# Nanobody substitutions at the RsfS interface

The target is ribosomal silencing factor RsfS from Bacteroidota: MNQRLDVIVDAMQDIKAKNIVKIDLRKLTDRPTDFFVVCEGESVTQVASIADNIQMRLKRELSEHPKSVNGGLVAKWVCLDYFDTIIHVFYPETRAFYELEDLWSDGEFTTYEDV

The starting nanobody, numbered sequentially along its chain, is: QVQLQESGGGLVQPGGSLRLSCAASGFTVSVYAMYWVRQAPEKGLEWVSTINGPIDWTMYKDSVKGRFTVSRDNAKNTLYLQMNSLKPEDAAQYYCAKTQSGGGGGGGRGIERGYRGQGTQVTVSS

Predicted structure:
């Protein structure tokens, strides 16, 4: 639903997340999920704040709860699994190290402006 | 000197189970995203499953969800793929794989440029 994706991106922007990218996987056969939404926080504390805000906004506005939440401050990466949408919030060095987008470069990419 | 060695393949009947192992050396499996990929005869590499680094989060291609489980044993530096309810379409040479930091790829094509072992054969026949 476009409404869920809009809430996610807006929640990222609320906390000044950088380099927000949506990866649409729906045209791929046999995919792990429909969407990835990826962004970065400039500190590990901001990473946690972005992830918390996304969860709060989805709960309050859409009554949605994640299937799982993985990672945290030690990993410098939080993964929020909302079933058909998986959200990744990275510290920049961690994002560069894992290059998750390269693994899924066959998806359709949308970039969002930093606010 | 990254090295990966797969084992545990074999012949199994439809509905059967196998557990594949991937012994790794030259790097620590818990630090990287690790992949299971497979290749049937005269077909390209197909992504099967991922276990993501220190967050221990897993992904599966849709056709194997609920049937396959990826895991790791950090003390043995070993990756596993438990395959249940095997189907004829699962027959393939199975590889564990690691992409270089900063050098992964999309779908099966990016995984072609990473590190993988010789593979282990899974055959499913009635």
């Amino acid at each position: 639903m476009n409404q869920r994706l809009d809430v996610i991106v807006d929640a990222m922007q609320d906390i000044k997340a950088k380099n927000i990218v949506k990866i649409d996987l729906r045209k791929l056969t046999d995919r792990p999920t429909d969407f990835f939404v990826v962004c970065e926080g400039e500190s590990v504390t901001q990473v946690a704040s972005i992830a918390d805000n996304i969860q709060m906004r989805l709960k309050r506005e859409l009554s949605e709860h994640p299937k799982s939440v993985n990672g945290g401050l030690v990993a410098k990466w939080v993964c929020l699994d909302y079933f058909d949408t998986i959200i990744h919030v990275f510290y920049p060095e961690t994002r560069a190290f894992y290059e998750l987008e390269d693994l899924w470069s066959d998806g359709e990419f949308t970039t969002y402006e930093d606010v | 000197q990254v090295q990966l060695q797969e084992s545990g393949g074999g012949l199994v009947q439809p509905g059967g189970s196998l557990r594949l192992s991937c012994a790794a050396s030259g790097f620590t499996v818990s630090v990287y995203a690790m992949y299971w990929v497979r290749q049937a005869p005269e077909k390209g590499l197909e992504w099967v499953s991922t276990i993501n680094g220190p967050i221990d989060w897993t992904m599966y291609k849709d056709s194997v969800k609920g049937r396959f489980t990826v895991s790791r044993d950090n003390a043995k530096n070993t990756l596993y793929l438990q395959m249940n309810s095997l189907k004829p379409e699962d027959a393939a040479q199975y590889y564990c794989a690691k992409t270089q930091s900063g050098g992964g790829g999309g779908g099966g094509r990016g995984i072609e440029r990473g590190y993988r072992g010789q593979g282990t054969q899974v055959t499913v026949s009635s």

Every structure and outcome here is a computed prediction, with no laboratory measurement behind it.

## The target's sheet and the loop around D106

Problem: With W57Y, would the binder be predicted to hold the target more firmly?

Solution: Yes, far more firmly in the model. In CDR2, the binder's W57 lies against target N70, C79, I86 and H88. Tyrosine keeps the first three contacts and adds a hydrogen bond to target D81, so a ring tipped with a hydroxyl seems to suit this partly polar sheet. Elsewhere, binder R109 gains a salt bridge to target D106. This variant becomes the best design so far.

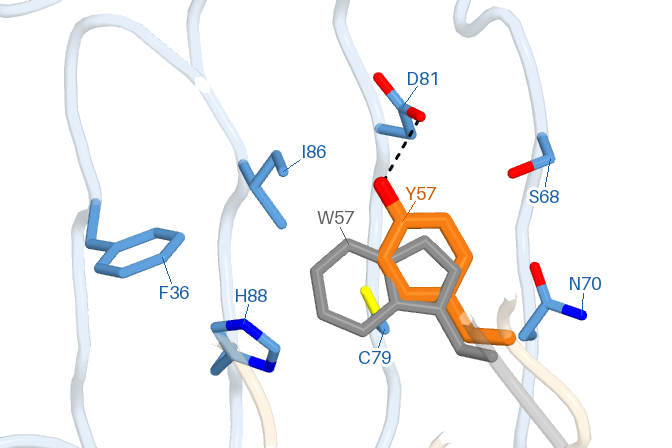
W57Y, with the old side chain gray, the new one orange, and target residues including N70, C79, D81 and I86 blue. Each close-up shows one of several predicted models, with close polar atoms joined by dashes; the discussion ignores those that don't recur across predictions.

Problem: Is the P54I+R109G variant predicted to bind more strongly?

Solution: No, its predicted binding is far weaker. I54 keeps proline's contact with target A75 and adds target Y98. In CDR3, however, glycine gives up arginine's salt bridge to target D106 and its packing against target W104. That loss is a plausible cause, although the two substitutions are not separated here.

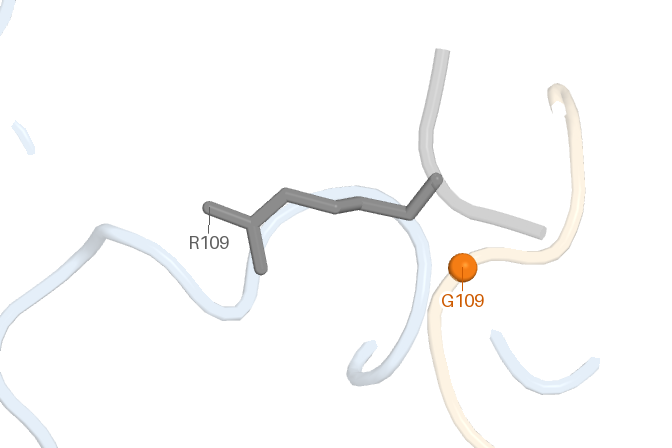
R109G, with the old binder laid onto the new pose and no target residue close enough to draw.

Problem: Does the V31L+R109L variant lose predicted affinity?

Solution: Yes, much of the predicted affinity is lost. In CDR1, V31 normally touches target F97 and hydrogen-bonds through its backbone to target Y98. Leucine at 109 cannot replace arginine's charge, but the variant has no reliable modelled placement, so its contacts are unknown.

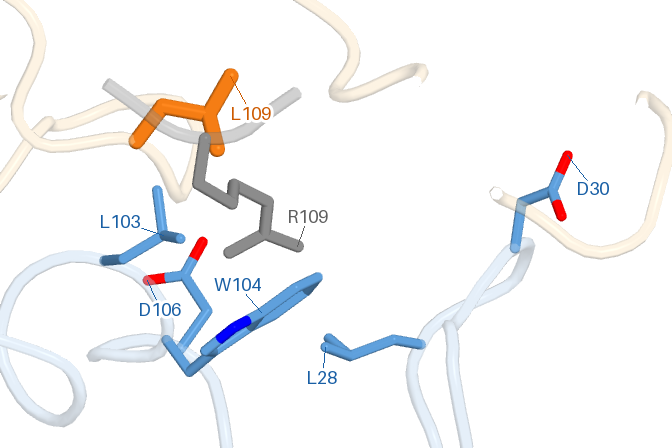
R109L with target L28, D30, L103, W104 and D106.

Problem: Does R109G alone cost anything in predicted binding?

Solution: Yes, predicted binding drops. Glycine only grazes target S105 and D106, and the salt bridge disappears. This variant isolates the arginine's contribution, which probably comes from placing a positive charge beside an acidic loop.

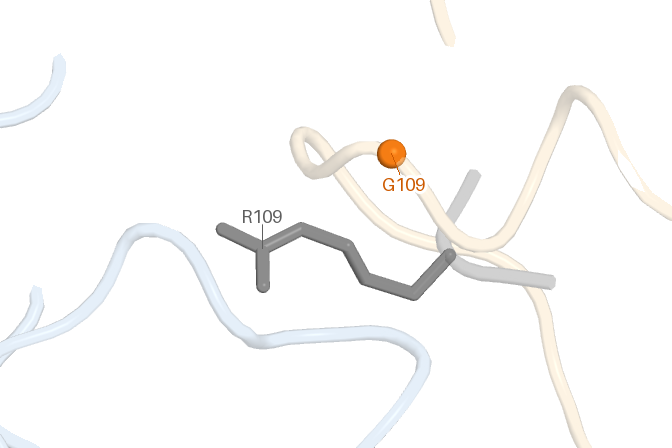
R109G, with the old binder overlaid on the new pose and no target residue within drawing distance.

## Around target W77 and F97

Problem: Might the I55K+G102L variant be expected to bind more poorly?

Solution: Yes, far poorer binding is expected. Binder I55 normally rests against target N70, G71 and W77, while binder G102 shares a backbone hydrogen bond with target F97. A charge at the first site or bulk at the second may fit badly, but the modelled complex is too uncertain to tell.

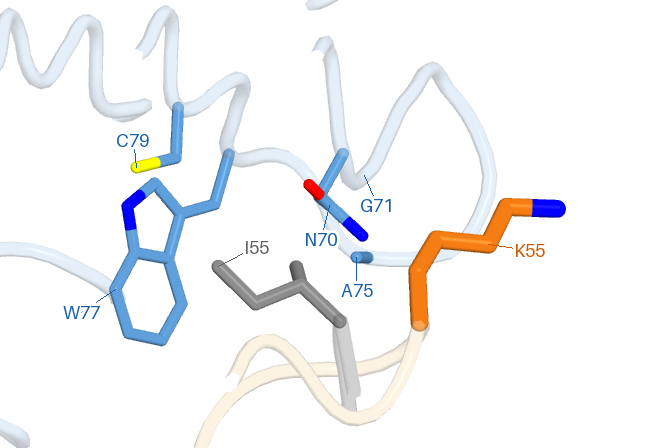
I55K laid onto the earlier design's pose, with target N70, G71, A75, W77 and C79.

Problem: Does V31F+Y32I affect how the binder is predicted to bind?

Solution: It seems to: predicted binding weakens. Both original CDR1 residues lean on target F97, and neither replacement does. F31 keeps the backbone bond to target Y98, but the binder shifts and its G102 loses the bond to F97. Shape apparently matters here, beyond being hydrophobic.

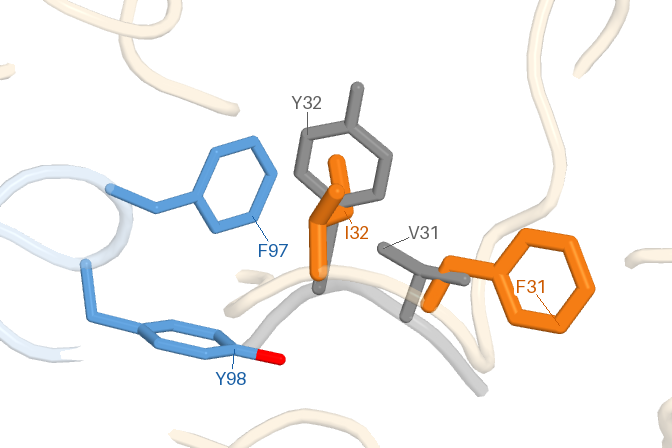
V31F+Y32I with target F97 and Y98.

Problem: Would D56S+G105H give the binder a firmer predicted hold?

Solution: No, the modelled hold is less firm. Position 56 only brushes target N70 with either side chain. G105 lightly touches target P32, F36, H88, L100 and W104, whereas histidine makes no consistent contact. There may be little room for a side chain, but such faint contacts do not settle the cause.

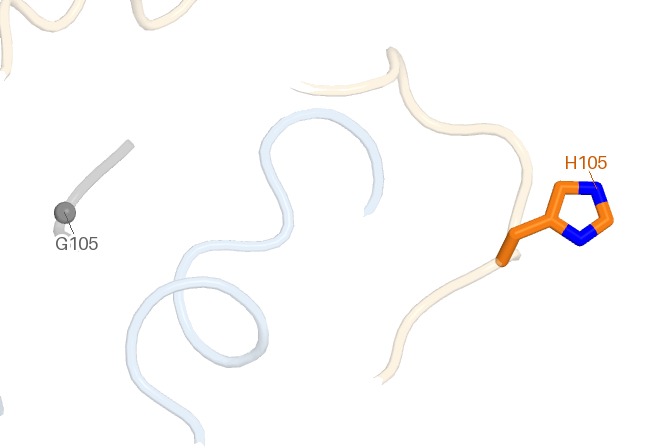
G105H, with the old binder laid onto the new pose and no target residue near enough to show.

Problem: Is the V31D+R109G variant predicted to bind more strongly?

Solution: No, it is predicted to bind far more weakly. D31 keeps the backbone bond to target Y98 but loses the packing against F97, the salt bridge from 109 goes, and the binder shifts. The drop exceeds that for R109G alone, suggesting that aspartate is a poor neighbour for the target's phenyl ring.

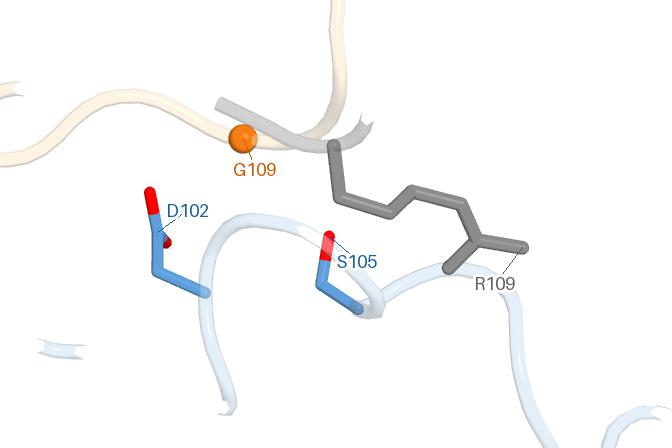
R109G near target D102 and S105, with the old binder laid onto the new pose.

Problem: Does the G103E variant lose predicted affinity?

Solution: Yes, computed affinity falls. Glycine's backbone hydrogen bond with target Y98 disappears, and glutamate merely skims target E99. The binder shifts, and its G102 loses the bond to target F97. Reduced backbone freedom or repulsion from E99 could be responsible.

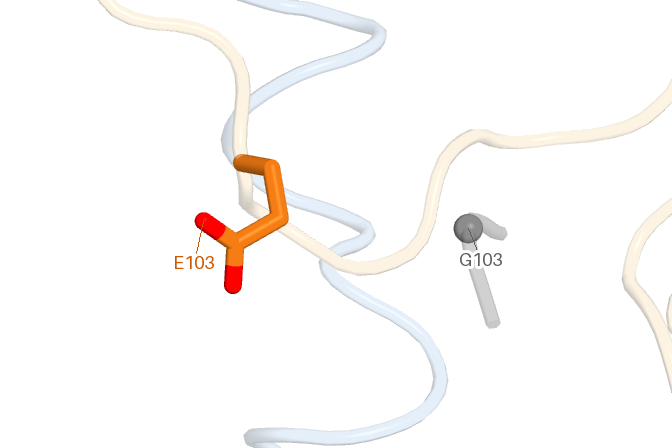
G103E, with the old binder overlaid on the new pose and no target residue close enough to draw.

## The W77 and Y98 patch and its surroundings

Problem: Does A33L+Y57L cost anything in predicted binding?

Solution: No, it gains predicted binding. In CDR1, A33 has no consistent partner, while leucine reaches target W77 and Y98. L57 keeps target N70 and C79 but gives up D81 and I86. The binder shifts, bringing its Y35 onto target L103 and breaking the backbone bonds to target F97 and Y98 from its G102 and G103. New packing against two aromatic rings plausibly outweighs these losses, though neither substitution is tested alone. This becomes the best design so far.

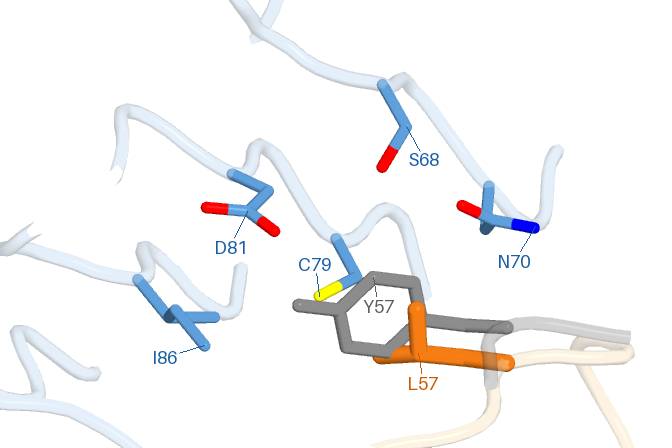
Y57L with target S68, N70, C79, D81 and I86.

Problem: Might I55P+Q100R+R109G be expected to bind more poorly?

Solution: Yes, much poorer binding is expected, and the binder cannot be placed reliably. Proline lacks a backbone NH and might disturb I55's backbone bond to target N70. Glycine cannot make R109's salt bridges, which now reach both target D30 and D106. Binder Q100 has only a glancing contact with target E99 to lose.

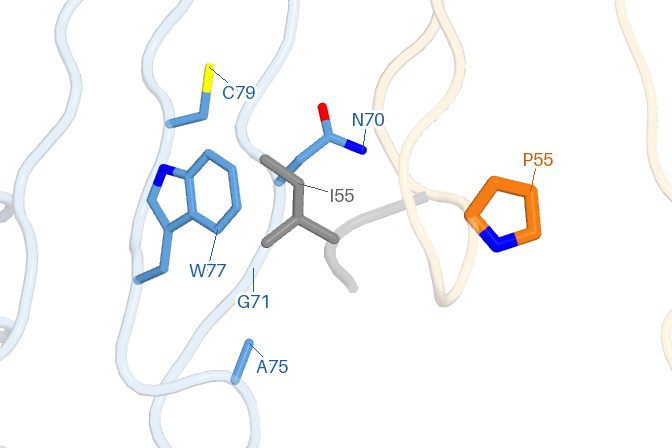
I55P laid onto the earlier design's pose, with target N70, G71, A75, W77 and C79.

Problem: Does V31D+S101Q affect predicted binding?

Solution: It seems to: modelled binding weakens greatly. Q101 gains a hydrogen bond to the backbone of target F97, but D31 loses valine's packing against that residue. As before, a carboxylate appears ill suited to position 31, although Q101 may share the blame.

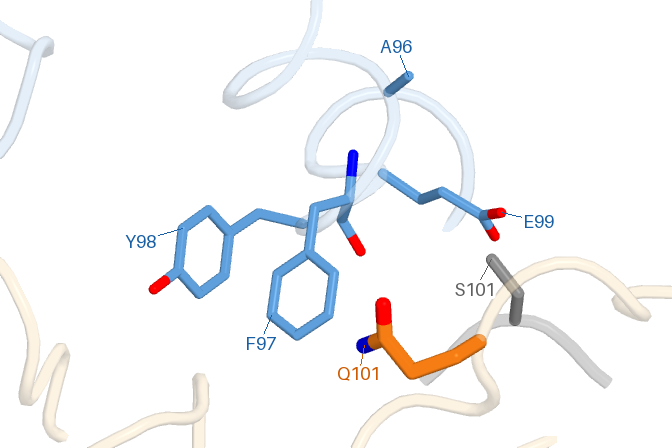
S101Q with target A96, F97, Y98 and E99.

Problem: With N52L+L57Y+Q100R, would the predicted hold be firmer?

Solution: Yes, it is firmer in the model. Y57 regains target I86 and the hydrogen bond to D81. L52 touches target W77 as asparagine does, but offers the ring a nonpolar surface, and R100 still only grazes target E99. Binder L33 also extends to target L100. The CDR2 substitutions look the likelier contributors, but none is isolated. All three are carried into the best design so far.

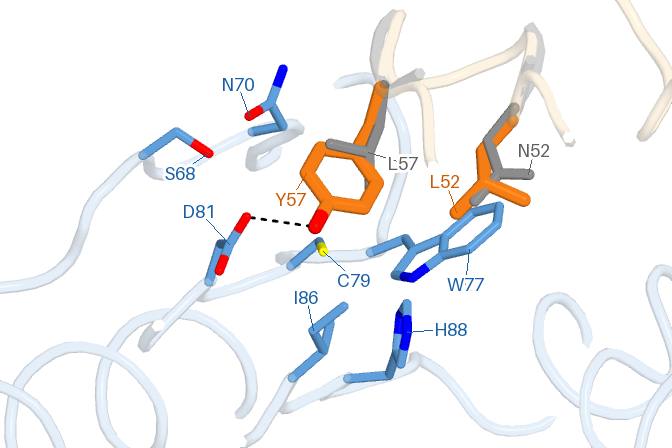
N52L+L57Y with target residues including N70, W77, C79, D81 and I86.

## The acidic loop around target D102

Problem: Is the G102E+G103Y+R113K variant predicted to bind more strongly?

Solution: No, predicted binding is weaker. G102's backbone bond to target E99 is lost, as are R113's salt bridge to target D102 and hydrogen bond to target S105. None of the replacements makes a lasting contact. Lysine keeps the charge, so its shorter reach or a reshaped CDR3 may explain the missing bridge.

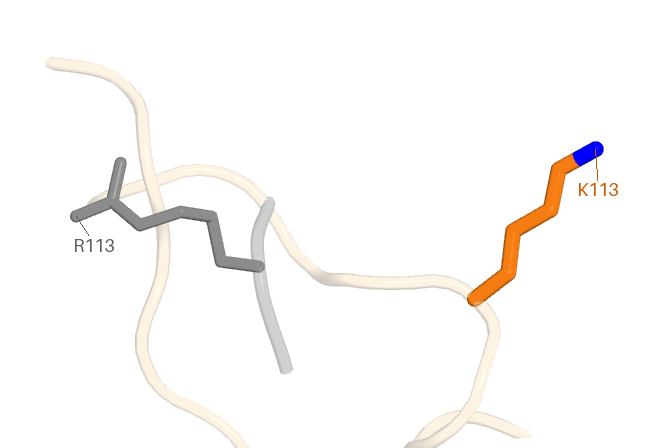
R113K, with the old binder laid onto the new pose and no target residue within drawing distance.

## The sheet and its aromatic neighbours

Problem: Does the I55E variant lose predicted affinity?

Solution: Yes, the computed loss is large. Glutamate hydrogen-bonds to target N70 and the backbone of G71, but abandons isoleucine's packing against target W77 and C79. Binder L33 also loses W77. Added polar bonds apparently cannot pay for the lost hydrophobic contact.

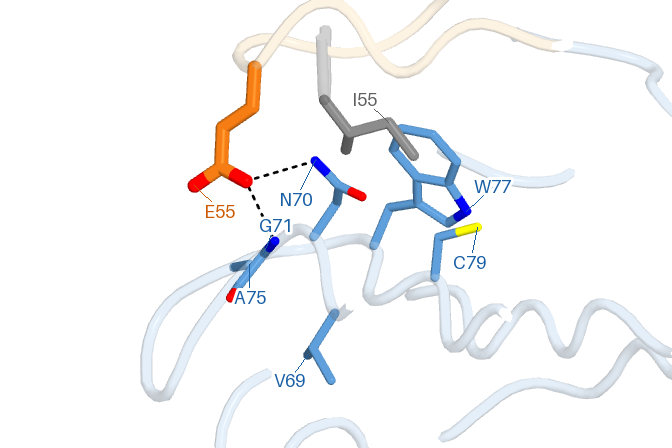
I55E with target residues including N70, G71, W77 and C79.

Problem: Does L33A+G103R cost anything in predicted binding?

Solution: Yes, a great deal of predicted binding is lost. Leucine sits against target W77, Y98 and L100, whereas alanine scarcely reaches the last two. R103 only brushes target E99, forming no salt bridge, and binder G102 loses its bond to that residue. Lost packing fits the earlier A33L result, but replacing the glycine may also hurt.

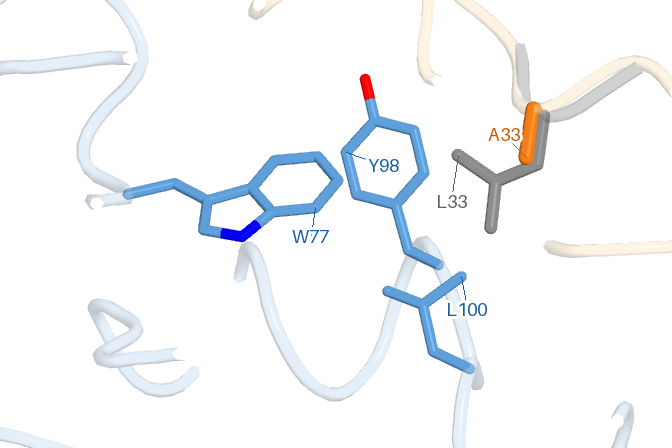
L33A with target W77, Y98 and L100.

Problem: Might P54L+Y57W+S101N be expected to bind more poorly?

Solution: Yes, poorer binding is expected. L54 loses proline's close fit against target W77 and Y98. W57 touches target W77, C79, H88 and L100 but has no bond to D81, and binder L33 loses all three of its packing partners. N101's new bond to the backbone of target F97 apparently does not compensate.

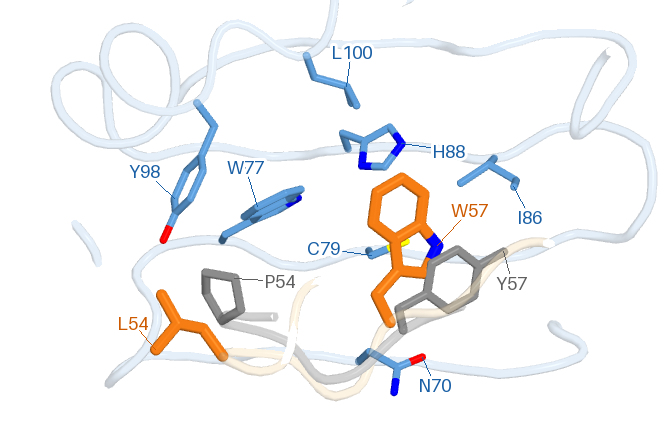
P54L+Y57W with target residues including W77, C79, H88, Y98 and L100.

Problem: Does Y35V+Y57N+G108N affect predicted binding?

Solution: It seems to: computed binding weakens sharply. V35 no longer reaches target L103. N57 hydrogen-bonds to target N70 but loses C79, D81 and I86. Although N108 gains contact with target W104, removing two tyrosines probably leaves too much surface uncovered.

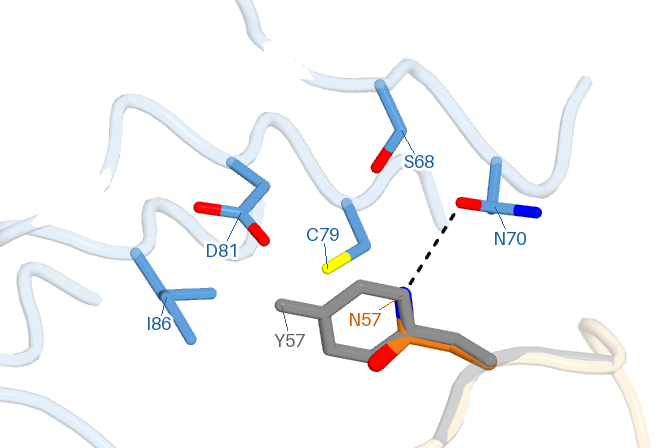
Y57N with target S68, N70, C79, D81 and I86.

## The whole interface

The overall best design is the N52L+L57Y+Q100R variant. It differs from the start by A33L+N52L+W57Y+Q100R and is predicted to bind far better, with a confidently modelled interface.

Its sequence is: QVQLQESGGGLVQPGGSLRLSCAASGFTVSVYLMYWVRQAPEKGLEWVSTILGPIDYTMYKDSVKGRFTVSRDNAKNTLYLQMNSLKPEDAAQYYCAKTRSGGGGGGGRGIERGYRGQGTQVTVSS

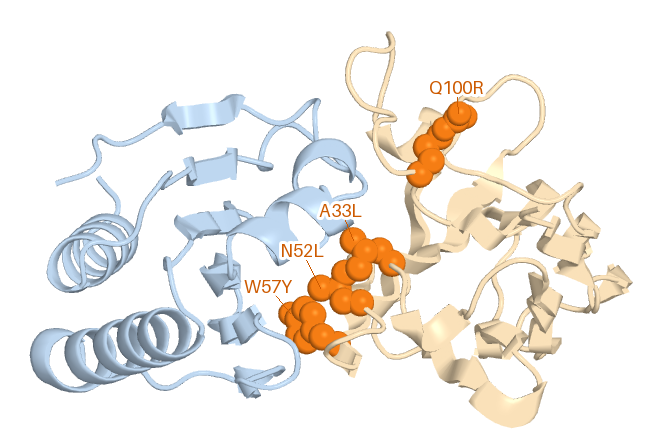
The final complex, with the target pale blue, the binder pale orange, and side chains that differ from the start as orange spheres.

The predictions favor a nonpolar centre, with binder L33, L52, P54 and I55 gathered around target W77, and L33 also reaching target Y98 and L100. Beside it, they prefer tyrosine to tryptophan at binder position 57, where it covers the sheet and bonds to target D81. They favor keeping binder V31 and Y32 by target F97 and Y98, and binder Y35 on target L103. Framework residues W47 and M59 also cover target P32 and W104, though no variant tests them.

At the acidic edge, the predictions favor arginine at binder position 109, facing target D30 and D106, and less certainly at 113, facing target D102. They disfavor acidic side chains at binder positions 31 and 55, and variants that shrink L33 or Y35 or put large side chains on the CDR3 glycines 102, 103 and 105. The evidence is firmest at 55, 57, 103 and 109, where single substitutions are tested.